The target is 1,4-dihydroxy-2-naphthoyl-CoA hydrolase from Pseudomonadaceae.

Target sequence: MAEREELIDIGLTLASRGELMPDAVFVSRTILFGDCDPAGVVYTPRFSHFAVEAIGVALDRWVGGPGLRAVMSFNILPPVRAMSIELLSPLTWDDEMTIKVGVARLGEHSFTFLVEGVVGEGVLSFTANVTHVCVSPESKEVVPIPAPLRALLS

Starting minibinder sequence: RWRGRSTLDYPPMSDDDEERYAELAAEARRLLARAVEEGSEESLEELRRFMKEFKAFLSRAEERYRRRR

Structure prediction before any mutation:
């Protein structure tokens, strides 16, 4: 019981610590009609799409160019190992969401982004923790974060 | 401003901040290329220090934009 709540709390803590993410990058996202289900709110699986796309934009921003290509140039693939998403308030089409992306954790072989979607005057819509692991394209084994990538994410 | 094919976009910045971003982004690419090519502790530390400064700039530029709207 307590250990399950601690894991949830860690995710919630990371998500609710958007203000503790001082070097976050912001990404604008207009919610489209096509993002929504028949009830007029965003279709739940779309939130994983928002998170992953926003991470890509943040990487582009930090590199000043194609961010994923830069990461792969370190001779690693960065598959997502785990993703957690908390849905906090509904979104509908024409909402303008601001998505904050920051690096929440740098491990030895993995790194975690914290992603927060905000609408209006600070209404938190969703949070996500997205953990990537570094894998060698050649051996398919988990490898340490390459030093240039660690420096880029610092 | 309308960029076309995606609903995801960078938040707008002032013209001065956009020009500064272009300069810093070019420097980020140069330092990254150097870190990959040389792999020295000096090149990695230079990249690390620069990235902290660059990310701080991005945060302030976006905050300036949001406050002036």
């Amino acid at each position: 019981m307590a250990e399950r709540e601690e894991l949830i709390d860690i995710g919630l803590t990371l998500a609710s610590r958007g203000e503790l993410m001082p070097d976050a990058v912001f990404v604008s996202r207009t919610i489209l009609f096509g993002d929504c289900d028949p009830a007029g709110v965003v279709y739940t699986p779309r939130f994983s799409h928002f998170a992953v796309e926003a991470i890509g934009v943040a990487l582009d921003r930090w590199v000043g160019g194609p961010g994923l290509r830069a990461v792969m140039s370190f001779n690693i693939l960065p598959p997502v190992r785990a993703m957690s998403i908390e849905l906090l308030s509904p979104l509908t089409w024409d909402d303008e969401m601001t998505i904050k992306v920051g690096v929440a954790r740098l491990g030895e072989h993995s790194f975690t982004f914290l992603v927060e979607g905000v609408v209006g005057e600070g209404v938190l819509s969703f949070t996500a923790n997205v953990t990537h692991v570094c894998v060698s394209p050649e051996s398919k084994e988990v490898v340490p974060i390459p030093a240039p990538l660690r420096a880029l994410l610092s | 401003r309308w960029r076309g094919r995606s609903t995801l976009d960078y938040p707008p910045m002032s013209d001065d901040d956009e020009e500064r971003y272009a300069e810093l982004a070019a420097e980020a690419r140069r330092l990254l290329a150097r870190a990959v090519e040389e792999g020295s502790e000096e090149s990695l530390e230079e990249l690390r220090r620069f990235m902290k400064e660059f990310k701080a700039f991005l945060s302030r530029a976006e905050e300036r934009y949001r406050r002036r709207r």

All structures and binding effects described here are computed predictions rather than measurements.

## Mutant 1: P11H and S59D

In the starting design, which is the first baseline, binder Pro11 rests against target Phe26, and binder Ser59 hydrogen-bonds to the backbone of target Pro22. Once P11H and S59D are introduced, the predicted interaction weakens sharply. No reliable pose emerges, so the loss cannot be assigned to either the bulkier histidine or the charged aspartate. Neither is kept.

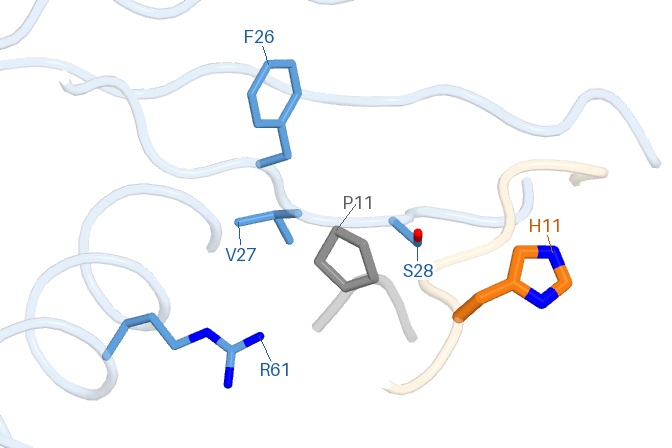
P11H laid onto the baseline pose, with the old side chain gray, the new one orange, and target Phe26, Val27, Ser28 and Arg61 blue. Dashes in these pictures mark polar contacts in a single prediction; only those that persist from model to model count as bonds in the text.

## Mutant 2: R29F and M51A

Arg29, in the binder's first helix, hydrogen-bonds to the backbone of target Gly64, while Met51, in the second, lies against target Trp62 and Leu152. R29F with M51A seems to hurt predicted binding severely, and the pair is discarded. The complex cannot be modelled confidently, but losing either the hydrogen bond or methionine's nonpolar bulk could be responsible.

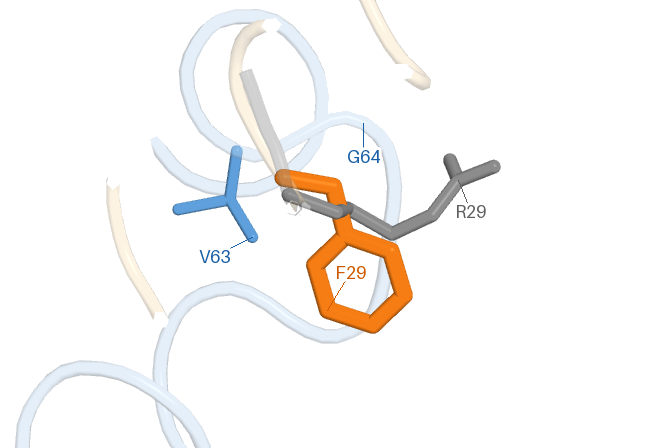
R29F laid onto the baseline pose beside target Val63 and Gly64.

## Mutant 3: P11V and E62Q

Binder Pro11, just past a short strand, touches target Phe26. Binder Glu62 hydrogen-bonds to that residue's backbone and forms a salt bridge with target Arg61. Predicted engagement of the target by the P11V/E62Q mutant intensifies greatly, and it becomes the baseline.

Unlike proline, valine has a backbone NH, and Val11 forms a main-chain hydrogen bond with target Phe26 while contacting Phe26, Val27 and Ser28. This plausibly extends the pairing between binder and target strands. Gln62 keeps the hydrogen bond but gives up the salt bridge. The two contributions cannot be separated.

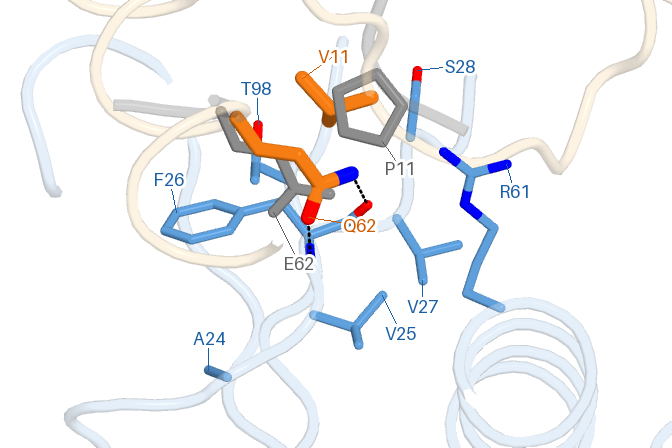
P11V and E62Q with target Phe26, Val27, Ser28 and Arg61.

## Mutant 4: K52L and E63A

In the binder's second helix, Lys52 grazes target Asp23 and Ser154, and Glu63 leans on target Phe26. The binding prediction for K52L with E63A is essentially no change. Leu52 meets Ser154 and Ala63 still reaches Phe26, suggesting that neither original charge matters much. The baseline stands.

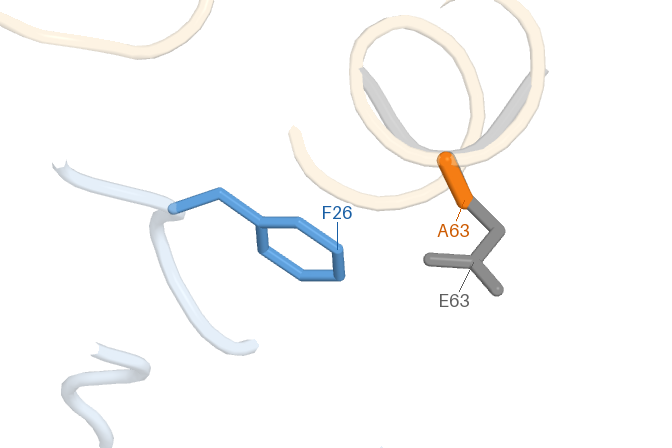
E63A beside target Phe26.

## Mutant 5: E18R and M51F

Binder Glu18, in the first helix, forms a salt bridge with target Arg61, and binder Met51 contacts target Trp62 and Leu152. With E18R and M51F in place, predicted binding falls steeply. Arg18 finds no steady partner, and Phe51 touches target Ala151 and Leu152 but not Trp62. The charge reversal, a poor fit of the rigid ring, or both may explain the loss. Neither is retained.

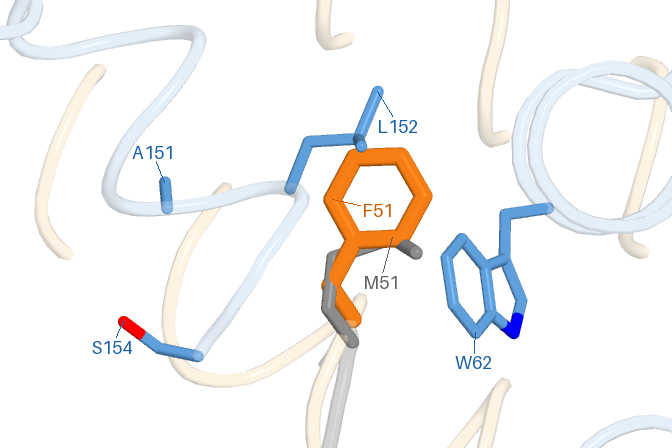
M51F among target Trp62, Ala151, Leu152 and Ser154.

## Mutant 6: V11L and K55E

Binder Val11 pairs with target Phe26, while binder Lys55 hydrogen-bonds to the backbone of target Leu152, Leu153 and Ser154. Once V11L and K55E are introduced, the modelled interaction weakens drastically, and the baseline is unchanged. There is no dependable pose, but glutamate cannot donate lysine's hydrogen bonds and is probably repelled by the carbonyls ending the target's last helix. The larger leucine may also contribute.

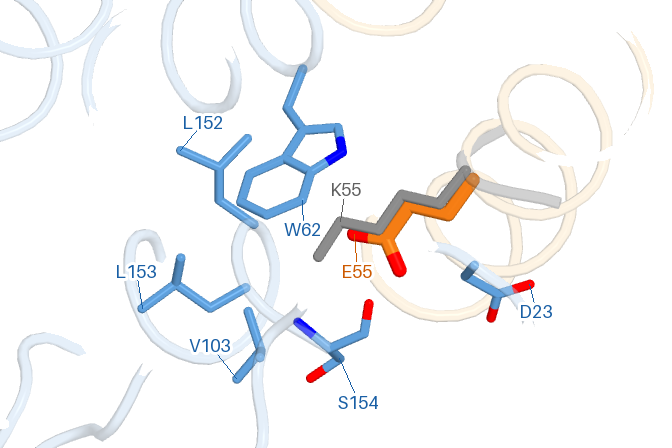
K55E laid onto the baseline pose near target Trp62, Leu152, Leu153 and Ser154.

## Mutant 7: M13D and A25L

Met13, in a binder loop, only brushes target Arg61, and Ala25, in the first helix, scarcely reaches target Val63 and Gly64. M13D with A25L appears to hurt predicted binding badly, so both are dropped. No trustworthy pose is available, and the slight original contacts do not explain the loss, although leucine might crowd a space that suits alanine.

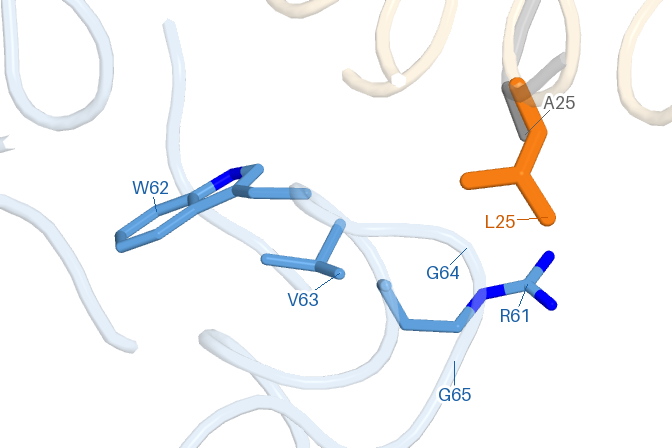
A25L laid onto the baseline pose alongside target Arg61 through Gly65.

## Mutant 8: R29K and L44K

Binder Arg29 bonds to the backbone of target Gly64, and Leu44, in the binder's second helix, covers target Ala147 and Pro148. Predicted engagement by the R29K/L44K mutant wanes dramatically, and it is set aside. Its placement is uncertain. Lysine may fail to reproduce arginine's reach at position 29, or its charge may suit the nonpolar patch opposite position 44 poorly.

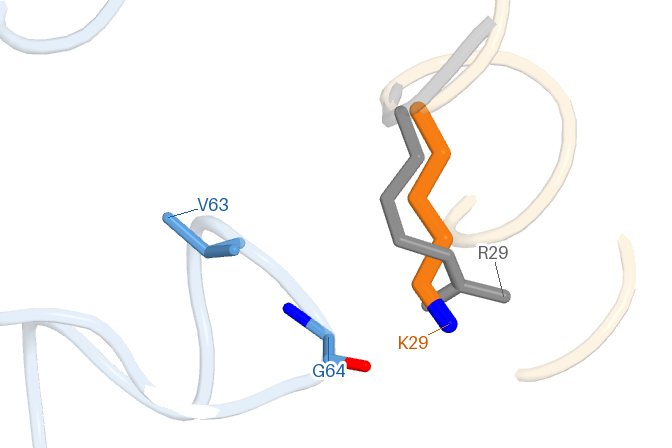
R29K laid onto the baseline pose next to target Val63 and Gly64.

## Mutant 9: A56R and R66L

Along the binder's second helix, Ala56 makes only glancing contact with target Asp23, and Arg66 lies against target Phe26 and Thr98. The binding prediction for A56R with R66L is a gain, and both join the baseline. Arg56 now rests against Asp23, where opposite charges may help, although no salt bridge is modelled. Leu66 offers the Phe26 ring a nonpolar partner. Either substitution could account for the improvement.

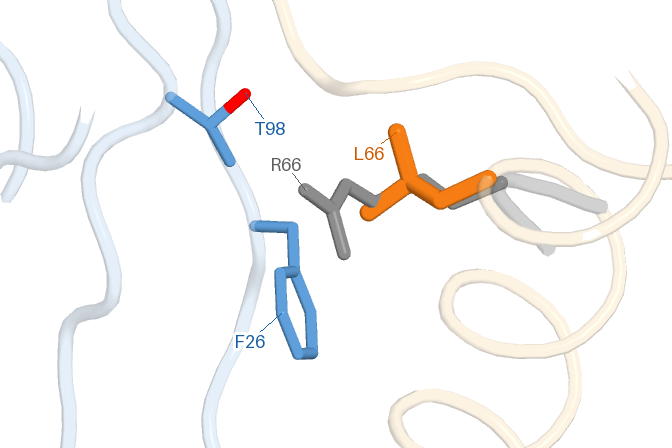
R66L with target Phe26 and Thr98.

## Mutant 10: A28N and M51N

Binder Ala28, in the first helix, skims target Trp62, while binder Met51 contacts both Trp62 and Leu152. With A28N and M51N in place, computed binding falls, and neither is adopted. Asn28 gains a hydrogen bond to the Trp62 backbone, but Asn51 retains only Leu152. The new bond apparently does not compensate for a shorter, polar residue at a hydrophobic site.

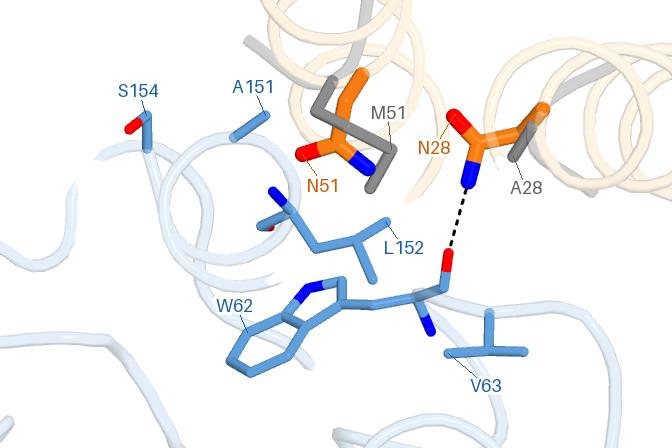
M51N and A28N near target Trp62, Val63 and Leu152.

## Mutant 11: T7V and L44V

Thr7, just before the binder's strand, pairs with the backbone of target Thr30 and touches target Leu32. Binder Leu44 spans target Ala147 and Pro148. Once T7V and L44V are introduced, the predicted interaction persists essentially unaltered, and the baseline stays. Val7 keeps the backbone bond, which needs no hydroxyl, and adds contact with target Arg29. Val44 loses Pro148, but binder Ala35 now reaches it, perhaps compensating.

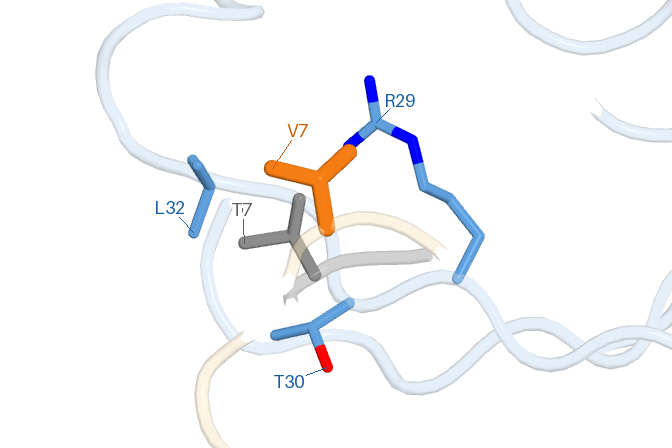
T7V with target Arg29, Thr30 and Leu32.

## Mutant 12: L44V and M51N

Binder Leu44 sits on target Ala147 and Pro148, and binder Met51 on target Trp62 and Leu152. L44V with M51N seems to hurt modelled binding and is not carried forward. Val44 keeps only Ala147, and Asn51 again loses Trp62. Since L44V is tolerated alongside T7V, M51N is the likelier cause.

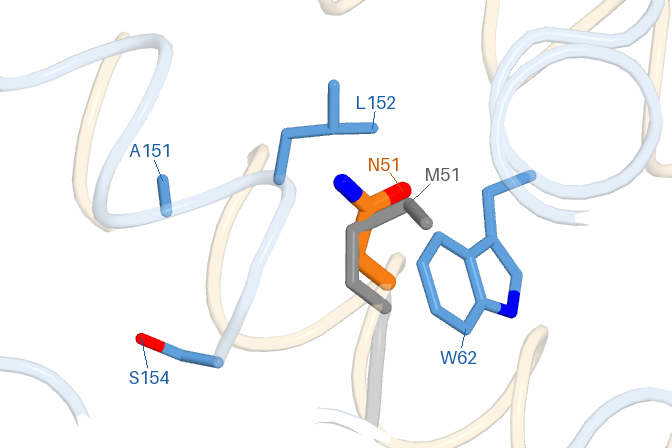
M51N among target Trp62, Ala151, Leu152 and Ser154.

## Mutant 13: T7V and L8V

Binder Thr7 pairs with target Thr30, and its strand neighbour Leu8 nestles among target Val27, Arg29, Glu53 and Val57. Predicted engagement by the T7V/L8V mutant remains much the same, leaving the baseline in place. Val7 preserves the pairing, while Val8 retains only target Arg29 and Glu53. Leucine's full reach therefore appears dispensable.

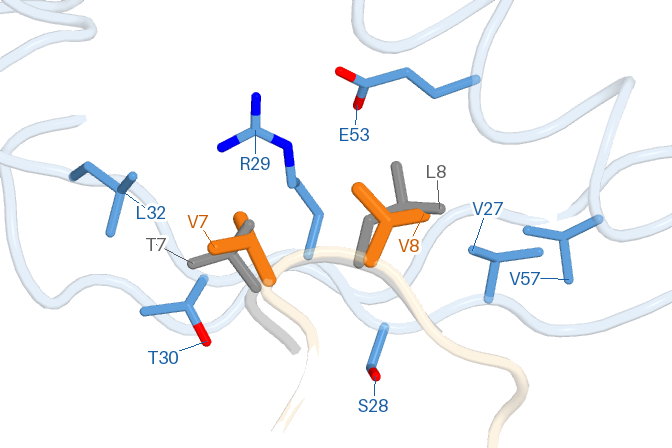
L8V and T7V with target Val27, Arg29, Thr30, Glu53 and Val57.

## Mutant 14: R29Y and K55R

Binder Arg29 and Lys55 both hydrogen-bond to the target backbone, the former at Gly64 and the latter at Leu152, Leu153 and Ser154. The binding prediction for R29Y with K55R is a loss, and both are rejected. Tyr29 merely grazes target Val63, and Arg55 misses Leu153. Either lost bond may matter, and conserving the charge at position 55 does not conserve all its contacts.

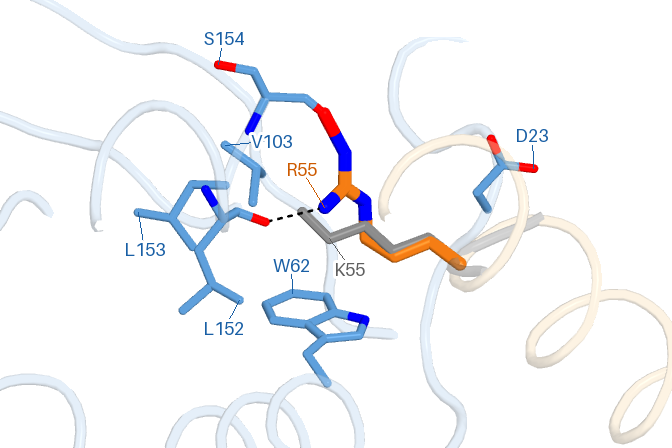
K55R near target Trp62, Leu152, Leu153 and Ser154.

## Mutant 15: T7V and Y10P

Binder Thr7 contacts target Thr30 and Leu32, and Tyr10, in the binder's strand, lies against target Arg61. With T7V and Y10P in place, predicted binding stays about level. Val7 maintains the backbone bond and Pro10 touches target Val57 and Arg61, so the aromatic ring seems unnecessary. The baseline is retained.

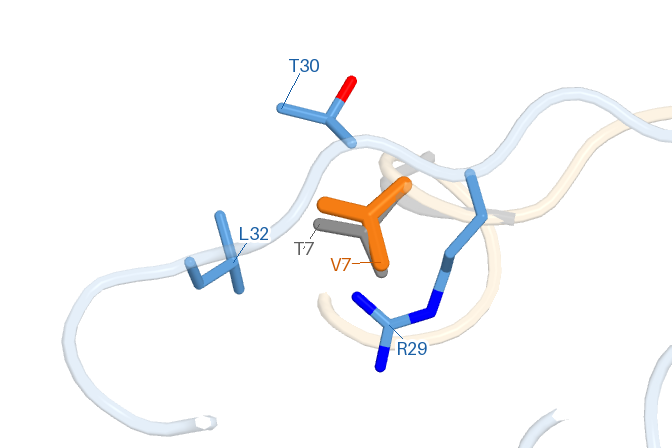
T7V beside target Arg29, Thr30 and Leu32.

## Mutant 16: R29V and L44Q

Binder Arg29 bonds to target Gly64, while binder Leu44 rests on target Ala147 and Pro148. Once R29V and L44Q are introduced, the computed interaction weakens, so neither is kept. Valine's side chain cannot form the hydrogen bond, and Gln44 contacts only Ala147. Every mutant replacing binder Arg29 fares worse, which suggests that its bond matters, although none changes it alone.

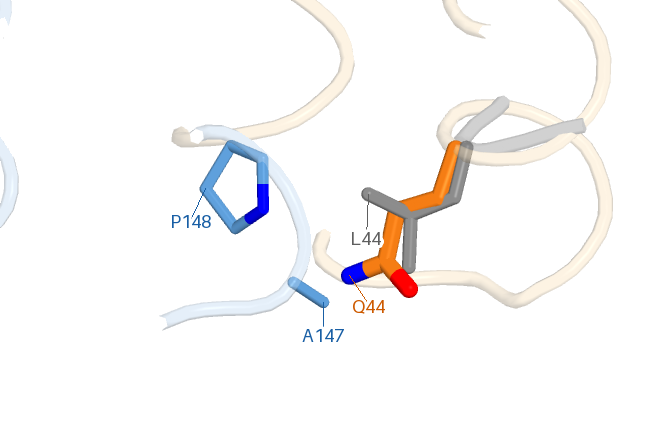
L44Q with target Ala147 and Pro148.

## Mutant 17: L8V and L44V

Binder Leu8 contacts target Val27, Arg29, Glu53 and Val57, and binder Leu44 meets target Ala147 and Pro148. L8V with L44V seems neutral for predicted binding, and the baseline holds. Val8 makes only faint contacts, and Val44 again leaves Pro148 to binder Ala35. Both positions apparently accept a smaller nonpolar residue.

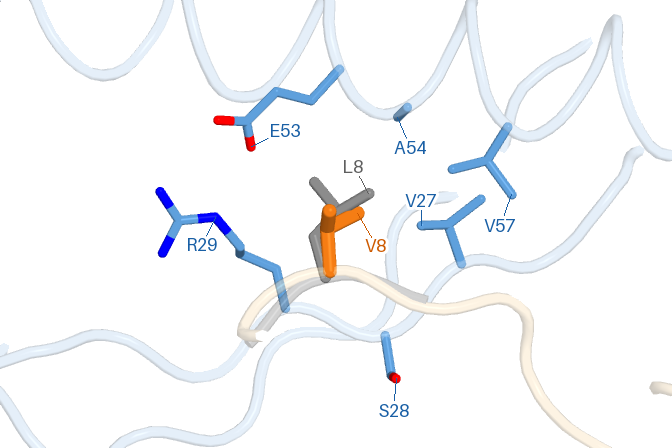
L8V among target Val27, Arg29, Glu53 and Val57.

## Mutant 18: Y10F and L66A

Binder Tyr10 touches target Arg61, and binder Leu66 touches target Phe26. Predicted engagement by the Y10F/L66A mutant wanes, and it is discarded. Phe10 keeps Arg61 and adds target Val57, whereas Ala66 has no stable contact. Given that position 10 tolerates even proline, the lost packing against Phe26 is the more probable cause.

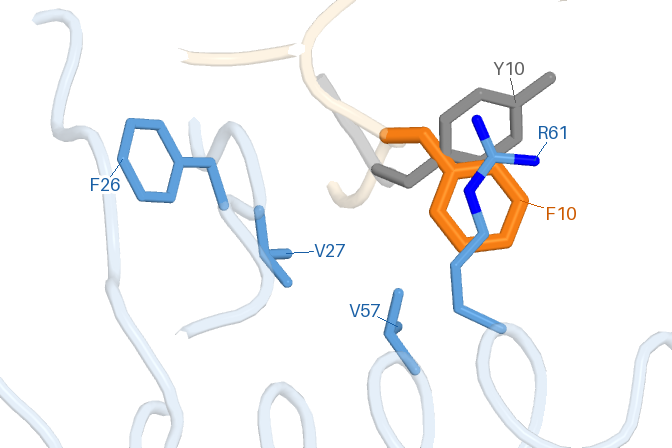
Y10F near target Phe26, Val27, Val57 and Arg61.

## Mutant 19: Y10E and E63H

Binder Tyr10 and Glu63 rest against target Arg61 and Phe26, respectively. With Y10E and E63H in place, modelled binding stays roughly level, and neither is adopted. Glu10 forms a salt bridge with Arg61, and His63 remains on Phe26. The cost of stripping water from the charges may offset the new bridge.

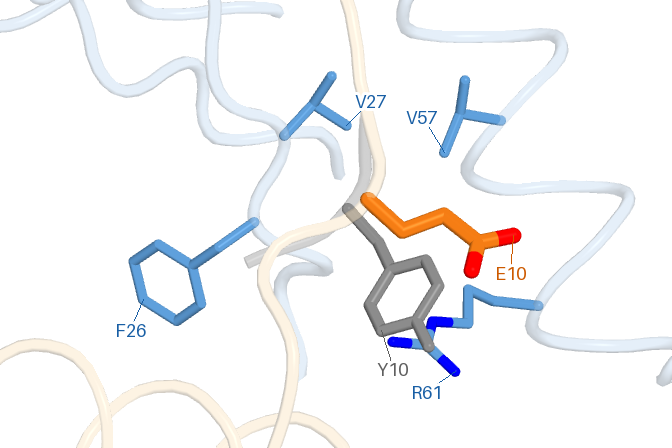
Y10E with target Phe26, Val27, Val57 and Arg61.

## The final design and the target's preferences

The best design is mutant 9, which carries P11V, A56R, E62Q and R66L. Its interface is confidently modelled, and it is predicted to bind far better than the start.

Final sequence: RWRGRSTLDYVPMSDDDEERYAELAAEARRLLARAVEEGSEESLEELRRFMKEFKRFLSRAQERYLRRR

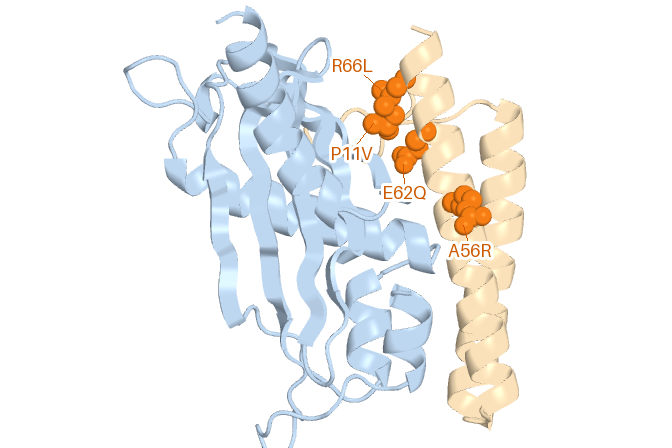
The final complex, with the target pale blue, the binder pale orange and side chains that differ from the start as orange spheres.

The predictions favor a binder whose backbone at positions 7, 9 and 11 pairs with target Thr30, Ser28 and Phe26. Around Phe26, they favor binder Val11 together with Gln62, and a substantial nonpolar residue such as Leu66, accompanied by Arg56 near target Asp23. Elsewhere they favor flexible, hydrophobic Met51 against target Trp62 and Leu152, and long hydrogen-bond donors, binder Arg29 and Lys55, facing the target backbone at Gly64 and the C-terminus. These preferences are inferred from paired substitutions.

Binder positions 7, 8, 10, 52 and 63 appear more permissive, as does position 44 while it remains nonpolar. The predictions disfavor small, polar or aromatic replacements for Met51, removal of binder Arg29, charge reversal at positions 18 or 55, truncation of Leu66, and M13D combined with A25L.